The target is an SGNH/GDSL hydrolase family protein from Bacteroidota.

Target sequence: MSSYSLLCLGDSYTIGESVEPNENFPKQSVRLLNNDGYDFEAPEIIATTGWTTNELEDALKKSAVKNSFDFVTLLIGVNNQYRGITVEEYKPQFESLLKRAIQLANGQPSRVIVLSIPDWSVTPFAKDLDREKIAQQINSYNEVNQQLALEHHVNYIDITTSTREAISDLSLVAADGLHPSAKEYAKWAEKIYLAIKGQLQ

Starting minibinder sequence: MLLDPRVSRADADDIEKTSDGDVLETFDVELDGVEYRVRILFDKRGNLIIAYAERIADGKRVPAQAIRPDPDDPDEIEVFVQED

Predicted structure:
Amino acid sequence: MSSYSLLCLGDSYTIGESVEPNENFPKQSVRLLNNDGYDFEAPEIIATTGWTTNELEDALKKSAVKNSFDFVTLLIGVNNQYRGITVEEYKPQFESLLKRAIQLANGQPSRVIVLSIPDWSVTPFAKDLDREKIAQQINSYNEVNQQLALEHHVNYIDITTSTREAISDLSLVAADGLHPSAKEYAKWAEKIYLAIKGQLQ
Amino acid sequence: MLLDPRVSRADADDIEKTSDGDVLETFDVELDGVEYRVRILFDKRGNLIIAYAERIADGKRVPAQAIRPDPDDPDEIEVFVQED
């Protein structure tokens, strides 16, 4: 008779920088599930704008989060790329977080969802930067987080391809010219909803 | 133990399209003498979203993952099934 719980771990792309809190993908995902007759609590979010893998891990160590959740999402690494942290350094840091996420999913890898990191090179914020280099670096981080998700038997959702549509559709970008709009987050939430629904059936 | 068959989207045993254009494709596969029903969800643009599976003999849900291993062959899917 208990409600299902969702924990979402990440950074600005999880907390929903530049959109209303009810428009971020965690809140939108739970709304889709509950509209379909599931009973989810409001999502718990451990995410802050600007966090790298290490900063998220430090916050988890200090958090009062409960011991387990029915589902856990992990979306982290854009700020590692932005700060020039190497893929070689990112890999073990991401793996440590992934193992923590599995623990928080009551030891069940099938209840963990890794989201690929967004490609911010397509946004107006990057208009004067080397967009091709940023996109290639994002790909290299996603090769690592996808490899790790596969090795640990965790679900992997590609949201990166969806974010690239912003090159030709600015309605997918929030007013700050960098972060996704509510409309883009809705596309991620739909994928998360379908993945969670699939695990529950 | 991870089980790792390759399937082709051309060989799907069932295809279900939602009103939103998402596509759920079903593949009945045999791995080491055990038959699994694998379902792979693609979005309306053809992106692979998630896979899940069940053992056909008893309907037991088993974890599964899917990837496209060859960028030059978008119909080729590699499936991983995890037995507990």

All structures and outcomes described here come from computational prediction, and none from measurement.

## Step 1: positions 61 and 65

Arg61Asn/Gln65Arg in the binder is predicted to weaken binding greatly. In the parent, here the starting design, Arg61 hydrogen-bonds to the backbone of target Gly198, Gln199 and Gln201, and Gln65 rests against target Leu150. The variant cannot be placed reliably on the target. Asparagine may be too short to reach that backbone, but the effects of the two replacements cannot be separated.

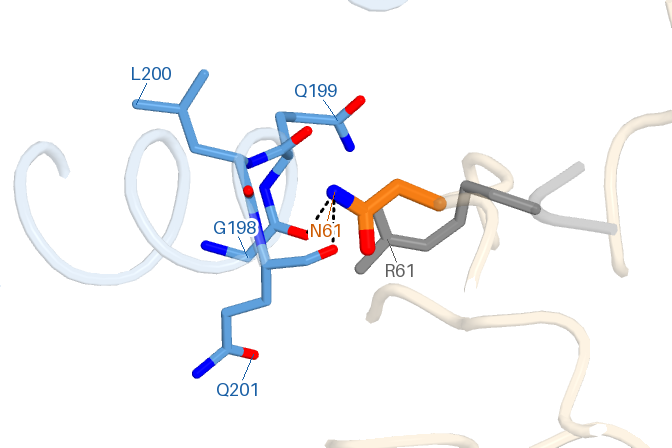
Arg61Asn near target Gly198 to Gln201, with the old side chain in gray, the new one in orange and target residues in blue. In every panel, a dashed line is a polar contact in that particular model; some don't hold up in repeat predictions, and the text doesn't count them.

## Step 2: position 54

The computed result for Glu54Lys is much weaker binding. Glu54, on binder strand 6, has no consistent target contact, and the variant's placement is uncertain. The replacement reverses a charge, but the contacts do not explain the loss.

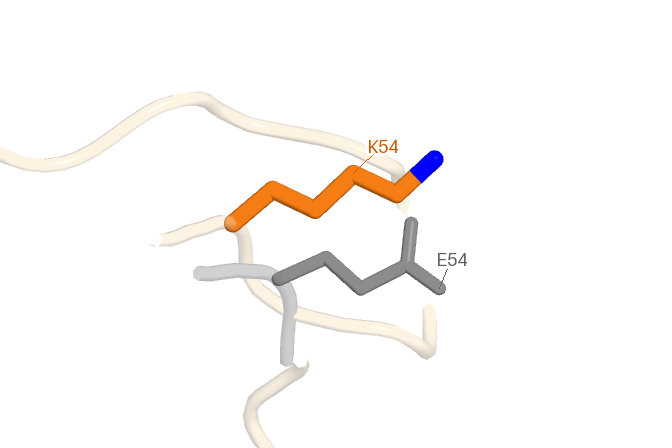
Glu54Lys, with no target residue near enough to be drawn.

## Step 3: positions 61 and 82

Arg61Asn/Gln82Ser is expected to make the design a looser binder than the parent. Besides shortening residue 61, it removes a strand 8 glutamine that lies against target His153 and hydrogen-bonds to it. No dependable binding mode emerges, possibly because the smaller side chains fall short of their partners.

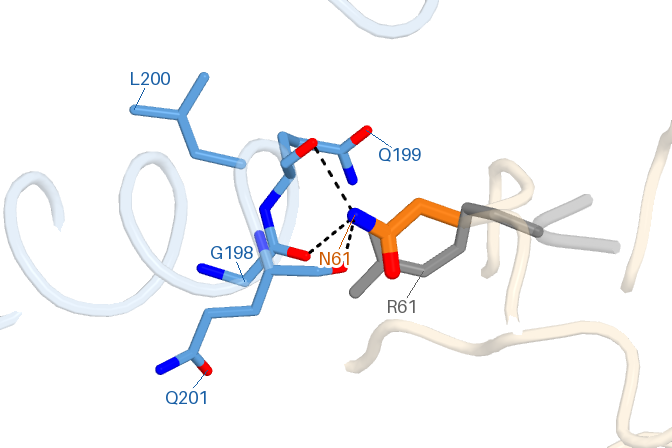
Arg61Asn beside target Gly198, Gln199, Leu200 and Gln201.

## Step 4: positions 22 and 61

Predicted affinity after Asp22Ser/Arg61Tyr stands far below that of the parent. Serine removes a negative charge on binder strand 4 near target Glu190, which should ease repulsion, yet the complex is no longer modelled with confidence. Tyrosine may be a poor substitute for arginine, which can donate hydrogen bonds to several backbone carbonyls at once, although Ser22 could also contribute.

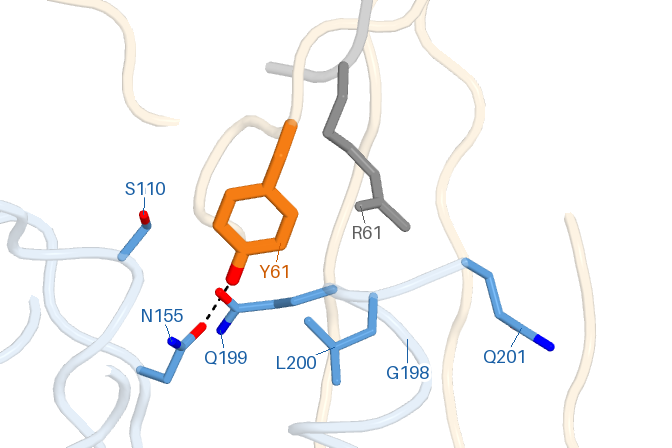
Arg61Tyr with target Ser110, Asn155 and Gly198 to Gln201.

## Step 5: position 2

Leu2Thr in the binder weakens predicted binding. Leu2, on strand 1, makes no persistent contact with the target, and the threonine variant has no well-defined placement. The contacts leave this result unexplained.

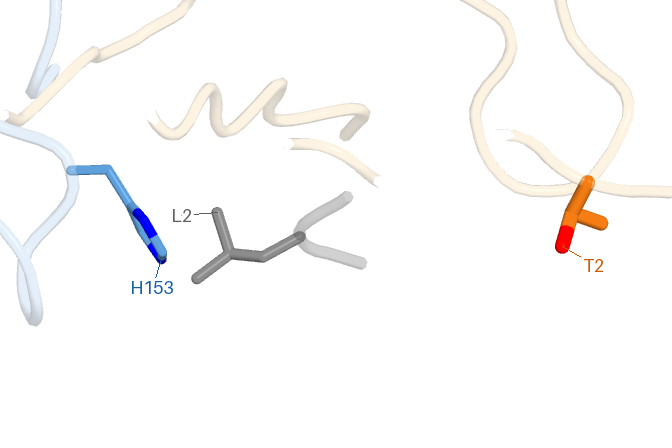
Leu2Thr near target His153, with the variant superimposed on the parent's pose.

## Step 6: position 67

For Ile67Trp, the computation gives much weaker binding. Ile67, on binder strand 7, does not engage the target consistently, so no lost contact accounts for the variant's uncertain docking. The bulky indole may disturb the binder's own packing or its approach to the target.

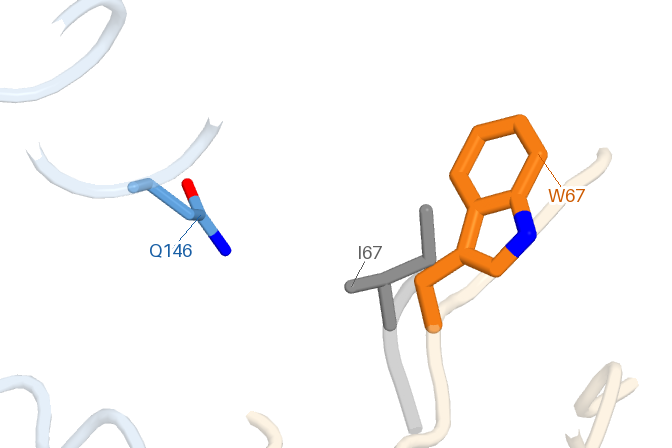
Ile67Trp near target Gln146.

## Step 7: position 65

Gln65Lys is predicted to make a far looser binder than the parent. The strand 7 glutamine lies against target Leu150, whereas the lysine variant finds no reliable position. Together with Gln65Arg in step 1, this suggests that positive charge is poorly tolerated beside that hydrophobic residue.

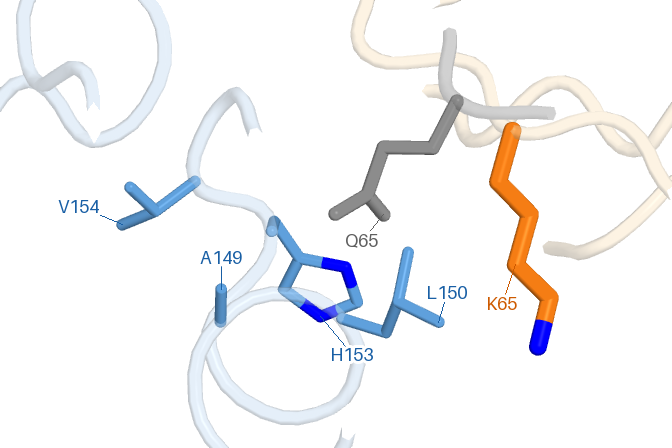
Gln65Lys with target Ala149, Leu150, His153 and Val154.

## Step 8: position 49

Modelled affinity after Ile49Phe falls far below that of the parent. Ile49, on binder strand 6, leans on target Lys191, and the variant yields no trustworthy complex. A rigid ring may not fit where the compact, branched side chain does. The starting design remains the parent.

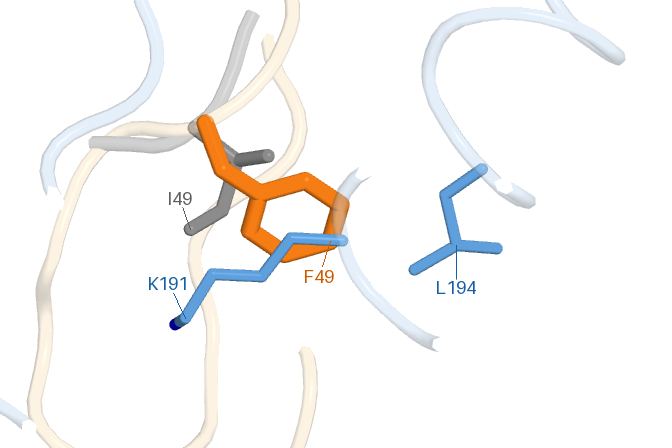
Ile49Phe near target Lys191 and Leu194, with the variant superimposed on the parent's pose.

## Step 9: positions 50 and 82

Ile50Phe/Gln82Met in the binder greatly strengthens predicted binding. On strand 6, Ile50 touches target Asn155, whereas Phe50 lies against target Ile157, Lys191, Leu194 and Ala195, a largely nonpolar surface between a strand and a helix. Met82 gives up the hydrogen bond to target His153 but still packs there and also reaches Leu150.

Elsewhere, binder Ile49 gains a backbone-to-backbone hydrogen bond with target Asp158, the backbone of binder Val62 bonds to target Gln199, and binder Asn47 meets target Thr161. Binder Arg45 loses its salt bridge and packing with target Glu165, and Arg61 its bond to the target Gln199 backbone. Better burial of nonpolar surface plausibly outweighs these losses, though neither replacement can be credited alone. Both are carried forward.

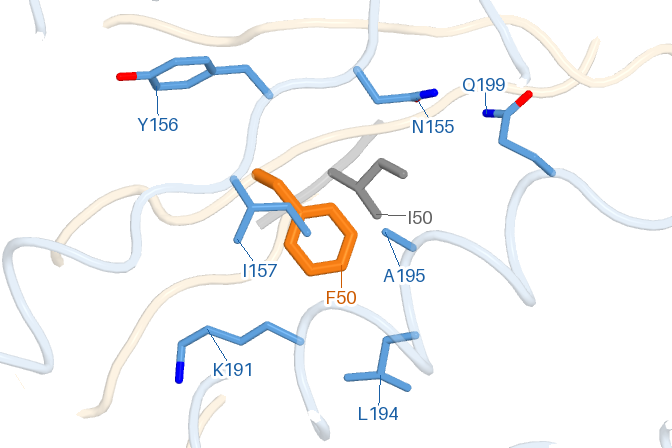
Ile50Phe among target residues including Asn155, Ile157, Lys191, Leu194 and Ala195.

## Step 10: positions 48 and 50

Computed binding for Leu48Tyr/Phe50Trp is much weaker than for the new parent. The binder's loop residue Leu48 only grazes target Asp158, while Phe50 covers the patch around target Ile157 and Leu194. With both enlarged, the binder has no reliable placement, perhaps through crowding at either site. Neither replacement is kept.

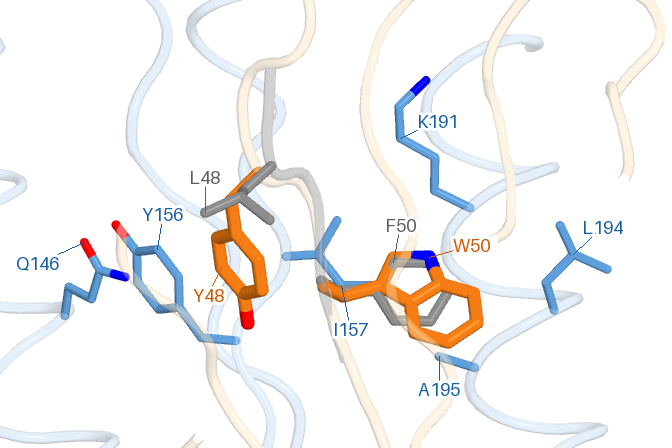
Leu48Tyr/Phe50Trp with target Gln146, Tyr156, Ile157, Lys191, Leu194 and Ala195.

## Step 11: position 80

Phe80Ile is expected to make the design a tighter binder than the parent. Both side chains contact target Leu150 from strand 8, and binder Gln65 loses its packing against target Tyr156, so the contacts do not account for the gain. The β-branched isoleucine may simply suit the strand better. This variant becomes the parent.

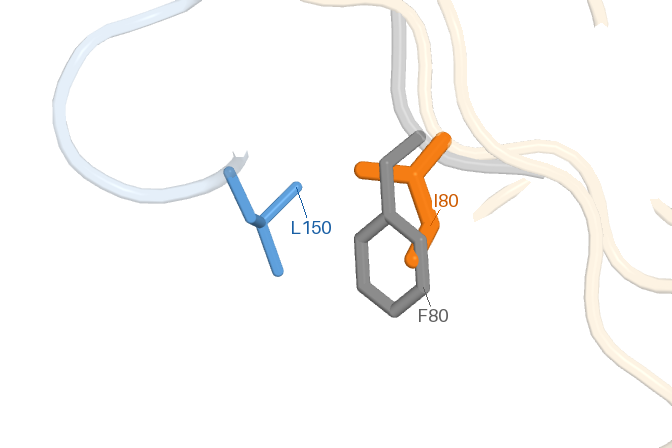
Phe80Ile beside target Leu150.

## Step 12: position 52

Predicted affinity after Tyr52Asn stands about level with that of the parent. Tyr52, on binder strand 6, rests on target Gly198, while the shorter asparagine only brushes Leu194, Ala195, Gly198 and Gln199. The backbone of binder Asp20 gains a hydrogen bond to target Glu190, but binder Val62 and Asp84 lose theirs to target Gln199 and His153, respectively. These changes may roughly cancel, and the parent is retained.

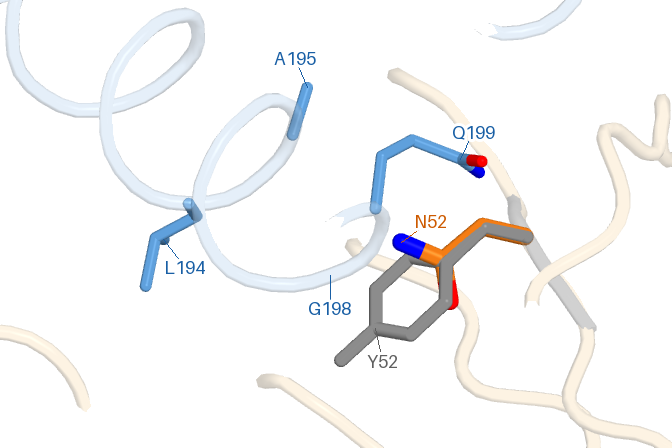
Tyr52Asn with target Leu194, Ala195, Gly198 and Gln199.

## Step 13: positions 52 and 62

Tyr52Gln/Val62Leu in the binder is predicted to strengthen binding. Gln52 keeps the tyrosine's contact with target Gly198, adds packing against Ala195 and Gln199, and hydrogen-bonds to Asn155 and the Ala195 backbone. Leu62, on binder strand 7, preserves the valine's backbone bond to target Gln199.

Binder Leu2 now touches target Leu150 and the Asp20 backbone bonds to target Glu190, although binder Asp22 comes near that like charge and Asp84 loses its bond to target His153. Glutamine, one methylene longer than asparagine, appears to reach partners that Asn52 cannot, but Leu62 may share in the gain. Both replacements pass into the parent.

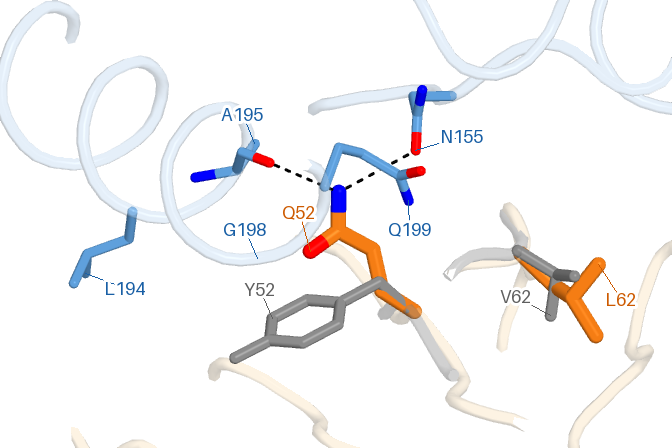
Tyr52Gln/Val62Leu with target Asn155, Leu194, Ala195, Gly198 and Gln199.

## Step 14: positions 19 and 20

For Ser19Met/Asp20Ser, computed binding is essentially unaltered. Both binder loop positions keep their backbone hydrogen bonds to target Glu190. Met19 loses the side-chain bond to that glutamate, while Ser20 supplies one in place of the aspartate's packing and like charge. The exchange appears even, and it is not carried forward.

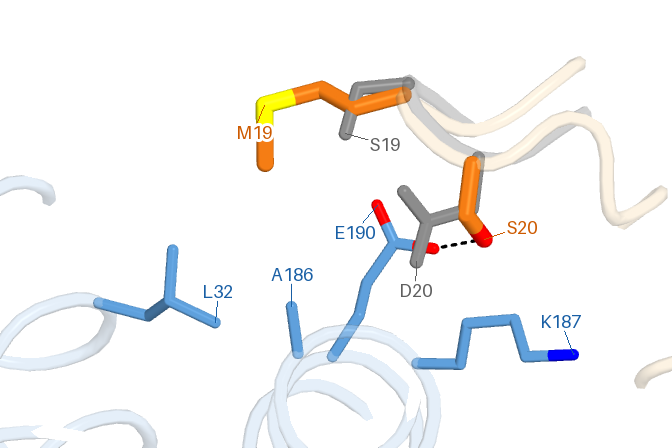
Ser19Met/Asp20Ser with target Leu32, Ala186, Lys187 and Glu190.

## Step 15: positions 20 and 74

Asp20Ser/Pro74Leu is predicted to leave the binder neither tighter nor looser than the parent. Ser20 again gains a side-chain hydrogen bond to target Glu190 as binder Ser19 loses its own, suggesting that one substitutes for the other. Loop position 74 has no lasting target contact with either side chain. The parent is unchanged.

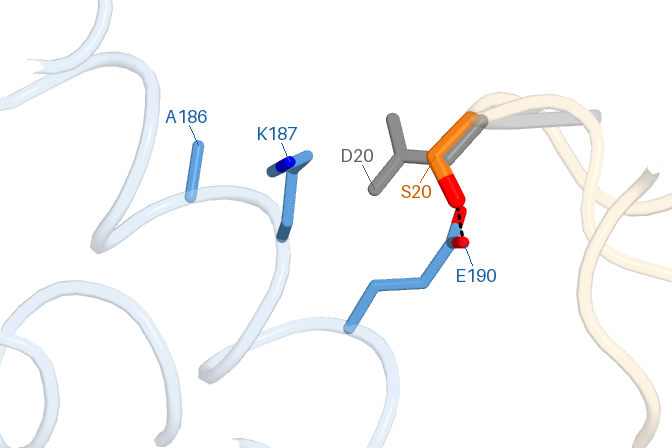
Asp20Ser beside target Ala186, Lys187 and Glu190.

## Step 16: positions 20 and 83

Modelled affinity after Asp20Leu/Glu83Asn is roughly level with that of the parent. Leu20 removes the like charge, keeps the backbone bond to target Glu190 and extends its packing to Ala186 and Lys187. However, binder Ser19 loses its side-chain bond to Glu190, and Asn83, on strand 8, lacks the backbone bond that Glu83 makes to target His153. Gains and losses may offset each other, and the parent stays.

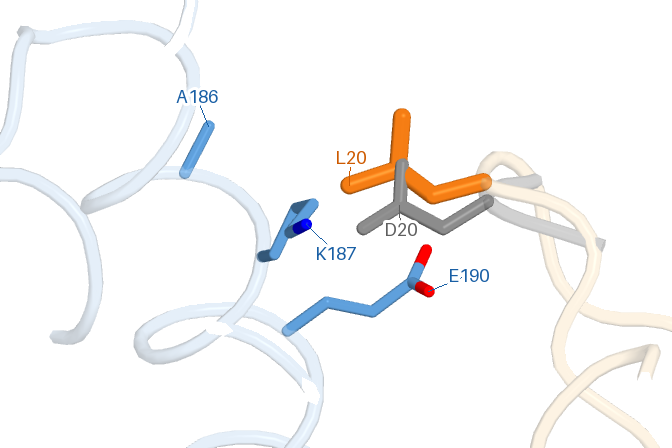
Asp20Leu beside target Ala186, Lys187 and Glu190.

## Final design and target preferences

The best design is that of step 13, carrying Ile50Phe/Tyr52Gln/Val62Leu/Phe80Ile/Gln82Met. It is predicted to bind far better than the starting design, and its interface is modelled with confidence.

Final sequence: MLLDPRVSRADADDIEKTSDGDVLETFDVELDGVEYRVRILFDKRGNLIFAQAERIADGKRLPAQAIRPDPDDPDEIEVIVMED

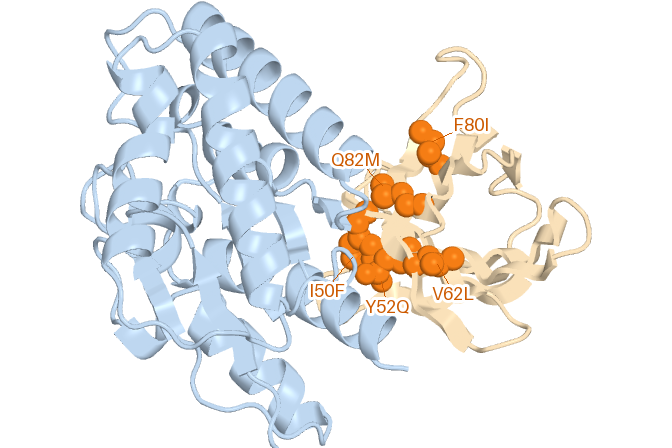
The final complex, with the target in pale blue, the binder in pale orange and the side chains that differ from the start as orange spheres.

The predictions favor nonpolar coverage of two target patches: binder Phe50 against Ile157, Lys191, Leu194 and Ala195, flanked by Leu41 and Ile49, and binder Ile80 and Met82 against Leu150. They also favor neutral, polar glutamines at binder position 52, bridging target Asn155 and Ala195, and at position 65, beside target Gln146 and Leu150. Binder Arg61 offers a long hydrogen-bond donor to the target's C-terminal backbone, while the binder's own backbone engages target His153, Asp158, Glu190 and Gln199. The preferences for Phe50, Gln52, Arg61, Leu62 and Met82 rest on paired replacements. Position 20 appears permissive, accepting aspartate, serine or leucine.

The predictions disfavor lysine at binder positions 54 and 65, threonine at 2, phenylalanine at 49, tryptophan at 67, and larger rings at 48 and 50 together. Every variant lacking Arg61 also fares worse, so that residue is best retained.